# Side-chain replacements in a minibinder against A7UA95

The starting design is an 86-residue helical minibinder that lays its third and fourth helices against a helical surface of the target, the protein with UniProt accession A7UA95.

Target sequence, possibly one domain of the protein: ASLSLLSISDLVPDLQFIFFWMSNAIEILYFIQQKSPAYMQTIELMDDKAGSKESLLSATISANEEAMTILEEVIMYTFQQCVYYITKTLYVVLPGLLDCNPFGTEPSSEQCRRAAGVCVCAVCVMPEAVRRVVSVFQTTSDLLQQYQVHSEIQSQMFAYLFFFTNVSLFNQLIDKGPARGWFQRSRVLQIQASVKILLDWAKGAGHNHLAQKFFAKFCSTVTILASPPQQLSQMSWKALCAEHPSLKPVQLHRILTQYQLMAELGPLPIWQPSSEDEAYIYRTVDLLESFENH

Starting design: SDEAERMAEDARRMIEEAQRLAEQGNHEEAIRLLVEAAEIAARSGDPYLIAKVALLAIVAALQTGDEDVIRRAEEILRRAKELMRS

Here is the predicted structure of the unmutated complex.
């Protein structure tokens, strides 16, 4: 039986519940931080005839530490719950980026199709597979703004979503790419165009730095695979490592092997690993990335 | 004041008992006790007690799918937020 594609919209009620309680926990922490100096001053001004001032100060410090412990637990729990729901959806929709054709996309709604010459909506001209991925990121952004979640938590959430996207796409490309034809030049150019749509979203949303840092391995892979053969074959191994530091030697070696095969550049090795990297190009335990490095 | 300090001690005892009940899985009774503790904490003037009651209500809401527990936690939170702004 075929499974229905998960939509982020089906998870919005659960995410709203979690963000509601997360944002209230943050508000309470702000209250503690705002009131702490004044309350401590009140204790310092008390008449200390019976020595009770020292005991109250100790209790106050202990209460503050306990409140911080509870807050940390709530923040960590709610963050993990959000990530679980969002990445469950991402896991289902991300493979479509590897199979879609962004160059042949028609408007997705009748209203947009009828107004194509007057109004072009970015969502309406995207391939459906790309739209599903962007919708996950956009809905997450909208909910974080709706509940006024602290900017540090927003940054951590998107850092993890880009990391998850990076690992998922990279592992699938390496693992399934030969059998699925994803290393063919025309296919790589389509993948590059689809990835650019997501990167443009990240830039417009103010998350470009996070995407650059946490989505780097897959983007580097696509950049290498999309390079013209004349340009790539003239680059040394050292130059490629310097340009693409996110790639481990075994990963770079595998990507270049696939590139050479698909570009029909003959069987003789073109790129010679540095002596430092030569020991690592066959470490297959390092080929795929782990989702546990979040 | 002696009255405020006594109320703070009463609120702390009730909060500790609510934490013990919650650790035992008895979230309904824990929340009921937190409702009482919120009013006493408010009269004590200690901002950390008000915040702690609200935080424990949030924990209860997140740990249970029981509509009554969640509704009571929302009520405690609403009341605590009113007191935080007074």
């Amino acid at each position: 039986a075929s499974l229905s594609l998960l939509s982020i919209s089906d998870l919005v009620p659960d995410l709203q519940f979690i963000f509601f309680w997360m944002s209230n926990a943050i508000e309470i922490l702000y209250f503690i931080q705002q009131k702490s100096p004044a309350y401590m001053q009140t204790i310092e001004l008390m008449d200390d005839k019976a020595g009770s001032k020292e005991s109250l100060l100790s209790a106050t410090i202990s209460a503050n530490e306990e409140a911080m412990t509870i807050l940390e637990e709530v923040i960590m729990y709610t963050f993990q719950q959000c990530v679980y729901y969002i990445t469950k959806t991402l896991y289902v929709v991300l493979p479509g980026l590897l199979d879609c054709n962004p160059f042949g996309t028609e408007p997705s709604s009748e209203q947009c199709r009828r107004a194509a010459g007057v109004c072009v909506c970015a969502v309406c001209v995207m391939p459906e597979a790309v739209r599903r991925v962007v919708s996950v990121f956009q809905t997450t952004s909208d909910l974080l703004q709706q509940y006024q979640v602290h900017s540090e938590i927003q940054s951590q959430m998107f850092a993890y979503l880009f990391f998850f996207t990076n690992v998922s796409l990279f592992n699938q490309l390496i693992d399934k790419g030969p059998a699925r034809g994803w290393f063919q030049r025309s296919r790589v150019l389509q993948i590059q165009a689809s990835v650019k749509i997501l990167l443009d979203w990240a830039k417009g949303a103010g998350h470009n730095h996070l995407a650059q840092k946490f989505f780097a391995k897959f983007c580097s892979t696509v950049t290498i695979l999309a390079s013209p053969p004349q340009q790539l074959s003239q680059m040394s191994w050292k130059a490629l490592c310097a340009e693409h530091p996110s790639l481990k030697p075994v990963q770079l070696h595998r990507i270049l092997t696939q590139y050479q095969l698909m570009a029909e550049l003959g069987p003789l090795p073109i790129w010679q690993p540095s002596s430092e990297d030569e020991a690592y190009i066959y470490r297959t335990v390092d080929l795929l990335e782990s989702f546990e490095n979040h | 004041s002696d009255e405020a300090e006594r109320m703070a001690e009463d609120a702390r005892r009730m909060i500790e008992e609510a934490q013990r009940l919650a650790e035992q899985g008895n979230h309904e009774e824990a929340i009921r006790l937190l409702v009482e503790a919120a009013e006493i904490a408010a009269r004590s003037g200690d901002p950390y007690l008000i915040a702690k009651v609200a935080l424990l209500a949030i924990v209860a809401a997140l740990q249970t799918g029981d509509e009554d527990v969640i509704r009571r936690a929302e009520e405690i939170l609403r009341r605590a937020k009113e007191l935080m702004r007074s």

At one end of the interface, binder Tyr48 sits among target Ile32, Tyr39, Thr60, Ala63 and Asn64 and hydrogen-bonds to Ser36. In the middle, binder Leu55 meets target Ile28, Ala67 and Ile70. Further along, binder Ile58, Ala61, Leu62, Glu74 and Leu77 surround target Trp21. Salt bridges join binder Lys52 to target Glu66, and binder Lys81 and Arg85 to target Glu27.

All structures, and all gains or losses in binding, are computed rather than measured.

## Gly45Leu/Tyr48Ile/Ala51Trp/Glu74Met

The Gly45Leu/Tyr48Ile/Ala51Trp/Glu74Met design is expected to be a far weaker binder than the start, and is dropped. It has no reliable placement on the target, so its contacts are unknown. Binder Ile48 lacks the hydroxyl to bond with target Ser36, and tryptophan may not fit where binder Ala51 meets target Phe31 and Ile32, but no single replacement can be blamed.

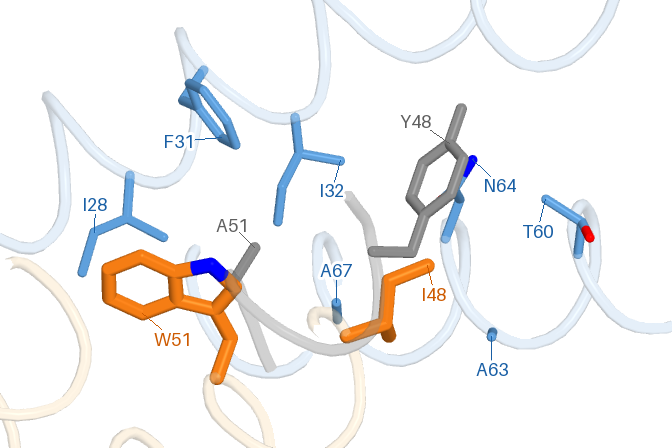
Tyr48Ile and Ala51Trp near target Phe31, Ile32 and Asn64, with old side chains gray, new ones orange and target residues blue. Throughout, dashed lines are the polar contacts of just the one model drawn; a bond that most other predictions lack is treated as absent in the text.

## Tyr48His/Lys52His/Leu56Trp/Lys81Tyr

With Tyr48His/Lys52His/Leu56Trp/Lys81Tyr, the modelled interaction gets much weaker, and the start remains the best design so far. The binder's position is again uncertain. It gives up the lysines that pair with target Glu66 and Glu27, shortens its well-packed residue 48 and adds bulk beside target Ile70. Any of these could contribute.

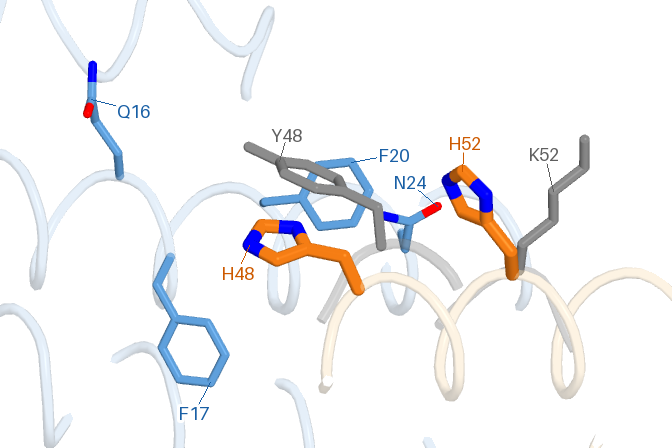
Tyr48His and Lys52His, with the old binder laid onto the new pose, and target Gln16, Phe17, Phe20 and Asn24.

## Val35Leu/Leu56Thr/Ala60Ile/Ile76Val/Lys81Arg

Val35Leu/Leu56Thr/Ala60Ile/Ile76Val/Lys81Arg is expected to help, and all five replacements carry forward. Binder Arg81, still long and positive, keeps the hydrogen bond to target Asn24 and the salt bridge to Glu27. The other four new residues make no lasting target contact and may act through the binder's own packing. Binder Glu74 now reaches target Phe20, although binder Met84 and Arg85 lose target Ile28 and Glu27, respectively.

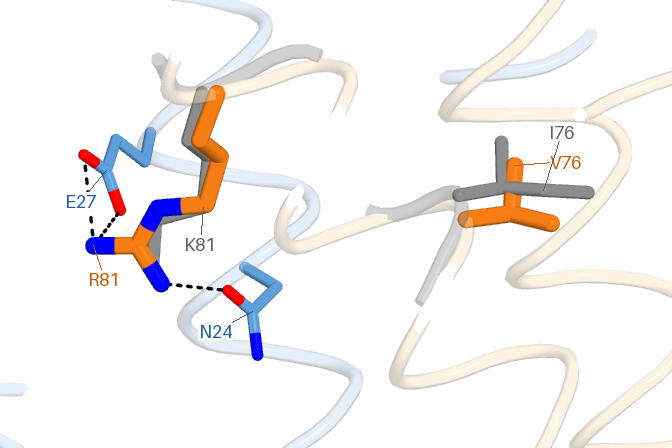
Lys81Arg and Ile76Val with target Asn24 and Glu27.

## Arg12Lys/Ala51Val/Arg81Lys

Arg12Lys/Ala51Val/Arg81Lys leaves the modelled interaction about the same and is not kept. Larger than alanine, binder Val51 touches target Ile28 and Phe31 as well as Ile32. Binder Lys81 makes the same polar contacts as arginine, while Lys12 holds no contact. Loss of the salt bridge from binder Lys52 to target Glu66 may offset the added packing.

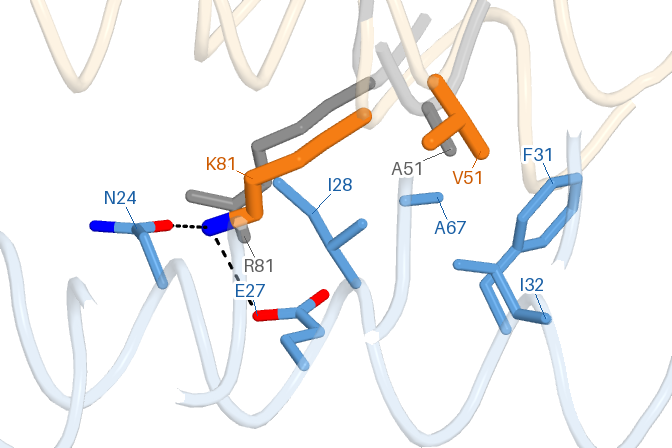
Ala51Val and Arg81Lys with target Asn24, Glu27, Ile28, Phe31 and Ile32.

## Leu55Ile/Met84Leu/Arg85Tyr

Leu55Ile/Met84Leu/Arg85Tyr is expected to hurt, so the best design so far stands. Binder Ile55, branched nearer the backbone, keeps target Ala67, Ile70 and Leu71 but loses Ile28. Binder Leu84 and Tyr85 both rest on target Phe31, while the binder loop at Asp46 and Pro47 loses contacts with target Phe31, Lys35 and Tyr39. These losses may outweigh the new aromatic contact.

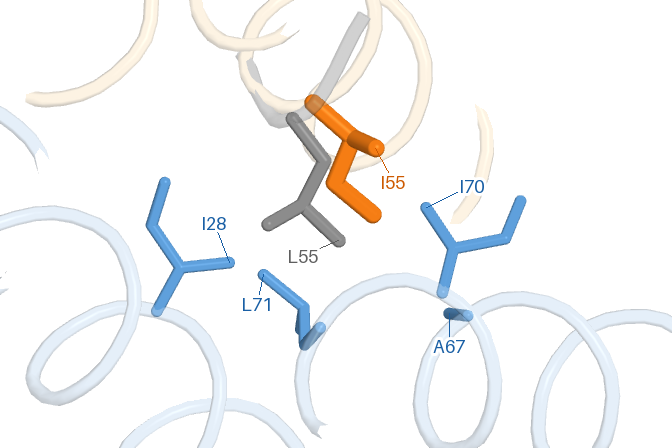
Leu55Ile with target Ile28, Ala67, Ile70 and Leu71.

## Glu9Leu/Leu55Ile/Thr56Arg/Arg81Lys

The Glu9Leu/Leu55Ile/Thr56Arg/Arg81Lys design is expected to be a slightly stronger binder and becomes the best design so far. Binder Arg56 forms a salt bridge with target Glu66, where the short threonine has no partner. Binder Lys81 keeps its polar contacts and also lies against target Glu27, while binder Leu9 is outside the interface. Here binder Ile55 retains target Ile28, so isoleucine alone seems an unlikely explanation for the previous loss. The new charge pair may help, but is not tested alone.

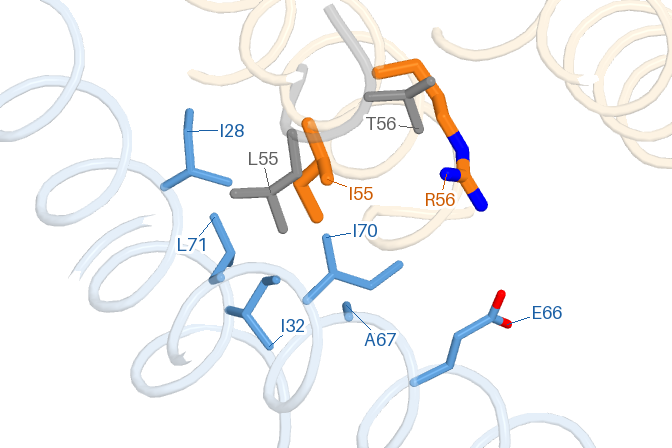
Leu55Ile and Thr56Arg with target Ile28, Glu66, Ala67, Ile70 and Leu71.

## Ala38Val/Gly45Asn/Ala51Val/Arg56Thr/Ile60Leu

Predicted binding is essentially unchanged by Ala38Val/Gly45Asn/Ala51Val/Arg56Thr/Ile60Leu, which is set aside. Binder Thr56 gives up the bridge to target Glu66, and binder Val51 keeps target Ile32 but loses Phe31. Nearby contacts shift: binder Tyr48 trades packing against target Ile32 for a hydrogen bond to Asn64, binder Ala73 meets target Trp21, and binder Pro47 leaves target Phe31 and Lys35. Gains and losses appear to balance.

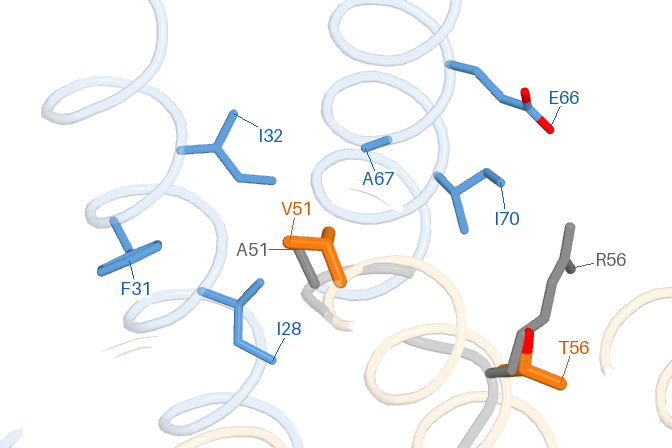
Ala51Val and Arg56Thr with target Phe31, Ile32, Glu66 and Ile70.

## Ala38Val/Ala51Val/Ile60Leu

Ala38Val/Ala51Val/Ile60Leu is expected neither to help nor to hurt, and is not adopted. Of the new residues, only Val51 touches the target, at Ile32. The same shifts at binder Pro47, Tyr48 and Ala73 recur, so they require neither Gly45Asn nor Arg56Thr.

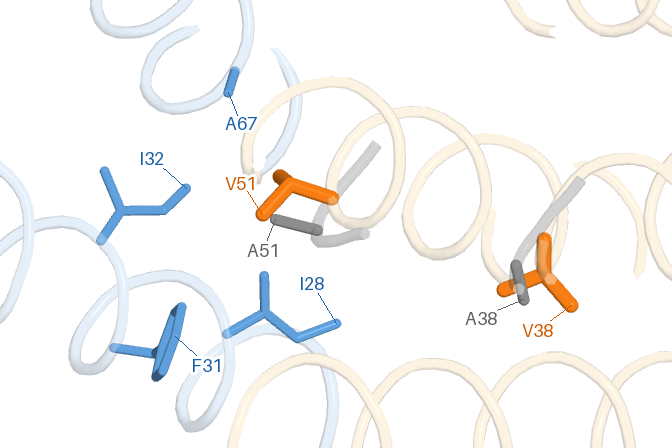
Ala51Val and Ala38Val with target Ile28, Phe31, Ile32 and Ala67.

## Met7Ile/Ile50Leu/Ile60Leu/Met84Leu/Arg85Tyr

With Met7Ile/Ile50Leu/Ile60Leu/Met84Leu/Arg85Tyr, the modelled interaction holds about level, and nothing carries forward. Binder positions 7, 50 and 60 lie outside the interface. Binder Tyr85 exchanges a salt bridge with target Glu27 for a hydrogen bond and adds contact with Phe31. This may compensate as the shorter binder Leu84 loses target Ile28 and binder Lys52 loses target Glu66.

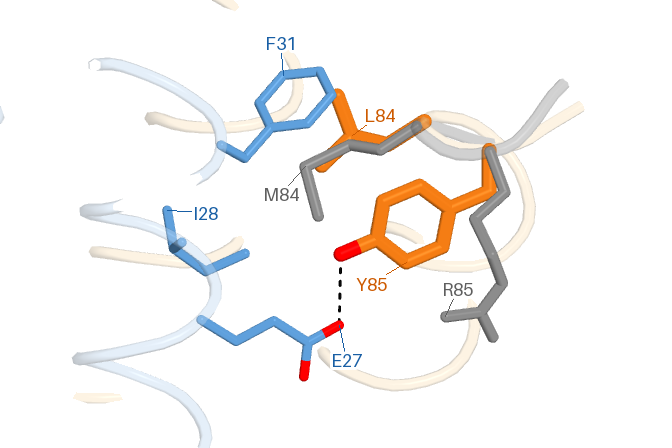
Met84Leu and Arg85Tyr with target Glu27, Ile28 and Phe31.

## Glu74Leu

Glu74Leu alone is expected to hurt greatly, and glutamate is retained. Binder Glu74 lies against target Phe20 and Trp21, whereas the leucine design has no dependable bound arrangement. The contacts do not explain this, since leucine ordinarily suits aromatic neighbours. Possibly glutamate offers its methylene groups to the rings while its charge faces water, favoring one orientation of the helix. The earlier design containing nonpolar Met74 fits this reading, although it has other replacements too.

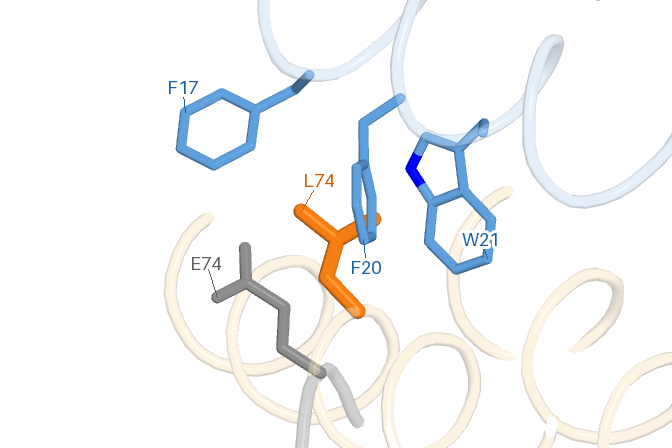
Glu74Leu with target Phe17, Phe20 and Trp21.

## Ala38Val/Gly45Asn/Ala51Val

The Ala38Val/Gly45Asn/Ala51Val design is expected to bind about as well as the best design so far, which stays in place. Binder Asn45, like glycine, only grazes target Tyr39, and binder Val51 again keeps target Ile32 without Phe31. The shifts at binder Pro47, Tyr48 and Ala73 appear even without Ile60Leu.

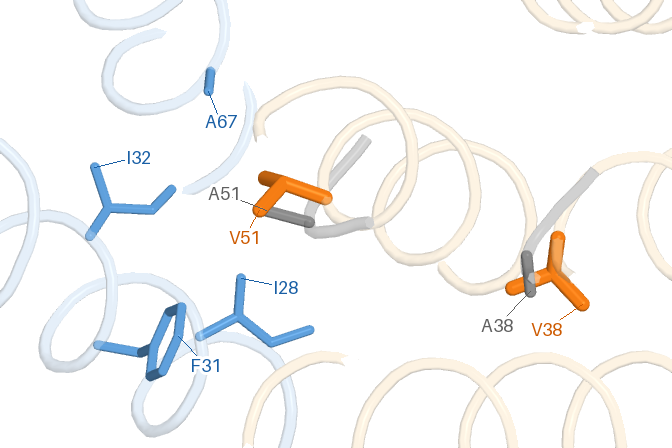
Ala51Val and Ala38Val shown with target Ile28, Phe31, Ile32 and Ala67.

## Ala38Val/Gly45Asn/Ile50Leu/Ala51Val/Ile60Leu

With Ala38Val/Gly45Asn/Ile50Leu/Ala51Val/Ile60Leu, the modelled interaction gets slightly stronger, and all five replacements are kept. The contact changes match those of the preceding design and so do not explain the gain. The additions, binder Leu50 and Leu60, have no stable target partner and may adjust internal packing. Any benefit seems to depend on context, because both also occur in an earlier design with no predicted gain.

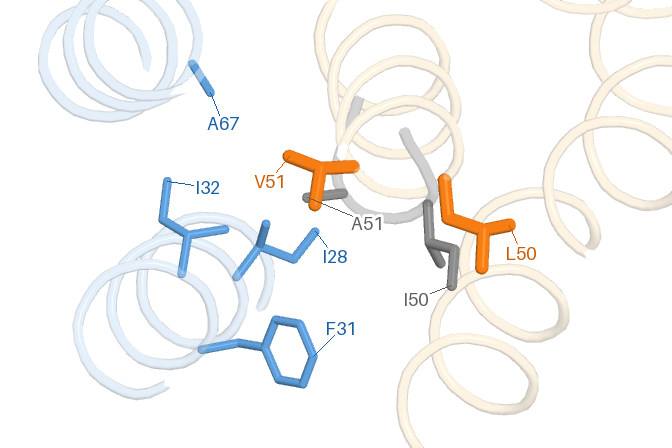
Ala51Val and Ile50Leu with target Ile28, Phe31, Ile32 and Ala67.

## Ala42Leu/Asn45Gly/Arg56Thr

Ala42Leu/Asn45Gly/Arg56Thr makes little difference to predicted binding and is not retained. Binder Asn45 and Arg56 now only brush the target, and none of the new residues holds a contact. Elsewhere, binder Tyr48 loses its hydrogen bond to target Ser36, while binder Val51 and Ala54 gain target Phe31 and Ile28, perhaps an even exchange.

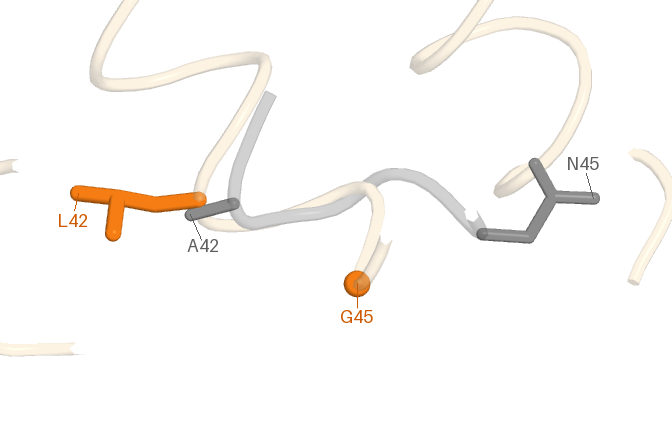
Asn45Gly and Ala42Leu, with the old binder laid onto the new pose and no target residue near enough to draw.

## Asn45Gly/Arg56Thr/Val59Leu

After Asn45Gly/Arg56Thr/Val59Leu, the modelled interaction is much as before, and the replacements are dropped. Despite its extra carbon, binder Leu59 skims target Ile70 and Val74 just as valine does. Binder Thr56 loses only a marginal contact with target Ile70. Added packing by binder Val51 and Ala54 against target Ile28 brings no evident advantage.

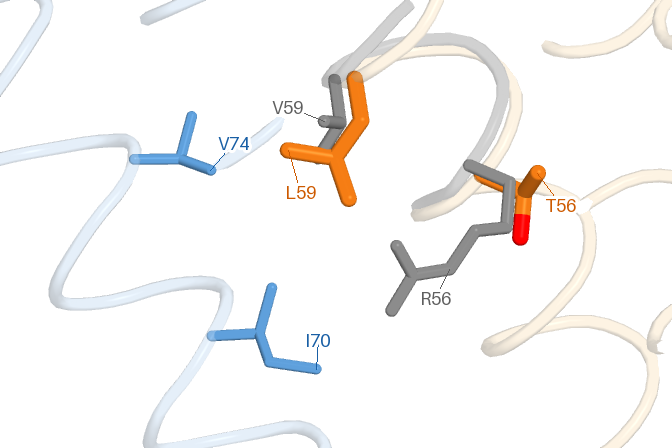
Val59Leu and Arg56Thr with target Ile70 and Val74.

## The final design and what the target favors

The best design overall is the one produced by Ala38Val/Gly45Asn/Ile50Leu/Ala51Val/Ile60Leu. Relative to the start, it carries Glu9Leu/Val35Leu/Ala38Val/Gly45Asn/Ile50Leu/Ala51Val/Leu55Ile/Leu56Arg/Ala60Leu/Ile76Val. It is expected to be a far stronger binder, and its interface is predicted with confidence.

Final design: SDEAERMALDARRMIEEAQRLAEQGNHEEAIRLLLEAVEIAARSNDPYLLVKVAIRAIVLALQTGDEDVIRRAEEVLRRAKELMRS

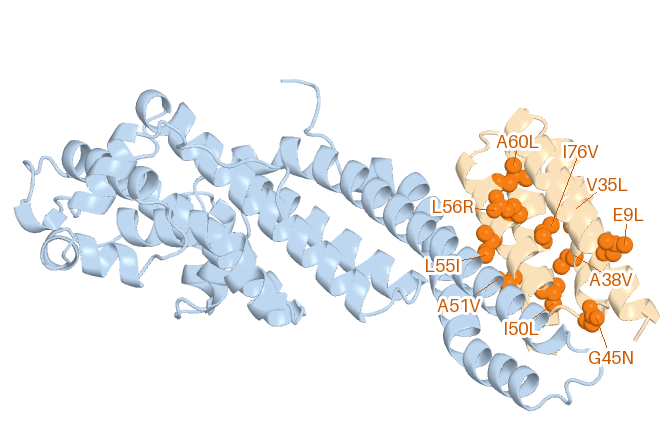
The final complex, with the target pale blue, the binder pale orange and side chains that differ from the start as orange spheres.

The predictions favor a nonpolar centre with polar contacts at its edges. Binder Ile58, Ala61, Leu62, Ala73 and Leu77 supply aliphatic side chains around target Trp21, and binder Ile70 and Met84 cover target Phe17 and Phe31. Leucine or isoleucine at binder position 55 suits target Ala67, Ile70 and Leu71, while alanine or valine at binder position 51 suits target Ile32.

At the edges, the favored designs keep binder Tyr48 for packing and hydrogen bonds to target Ser36 and Asn64, binder Glu74 beside target Phe20 and Trp21, and lysine or arginine at binder position 81 for target Asn24 and Glu27. Binder Arg85 also pairs with that glutamate, but appears more replaceable. Every predicted gain includes aliphatic replacements outside the interface, so these merit exploring.

The predictions most clearly disfavor leucine in place of binder Glu74. They also disfavor combinations that remove binder Tyr48 while putting tryptophan at position 51, or while adding it at 56 and removing the positive charges at 52 and 81.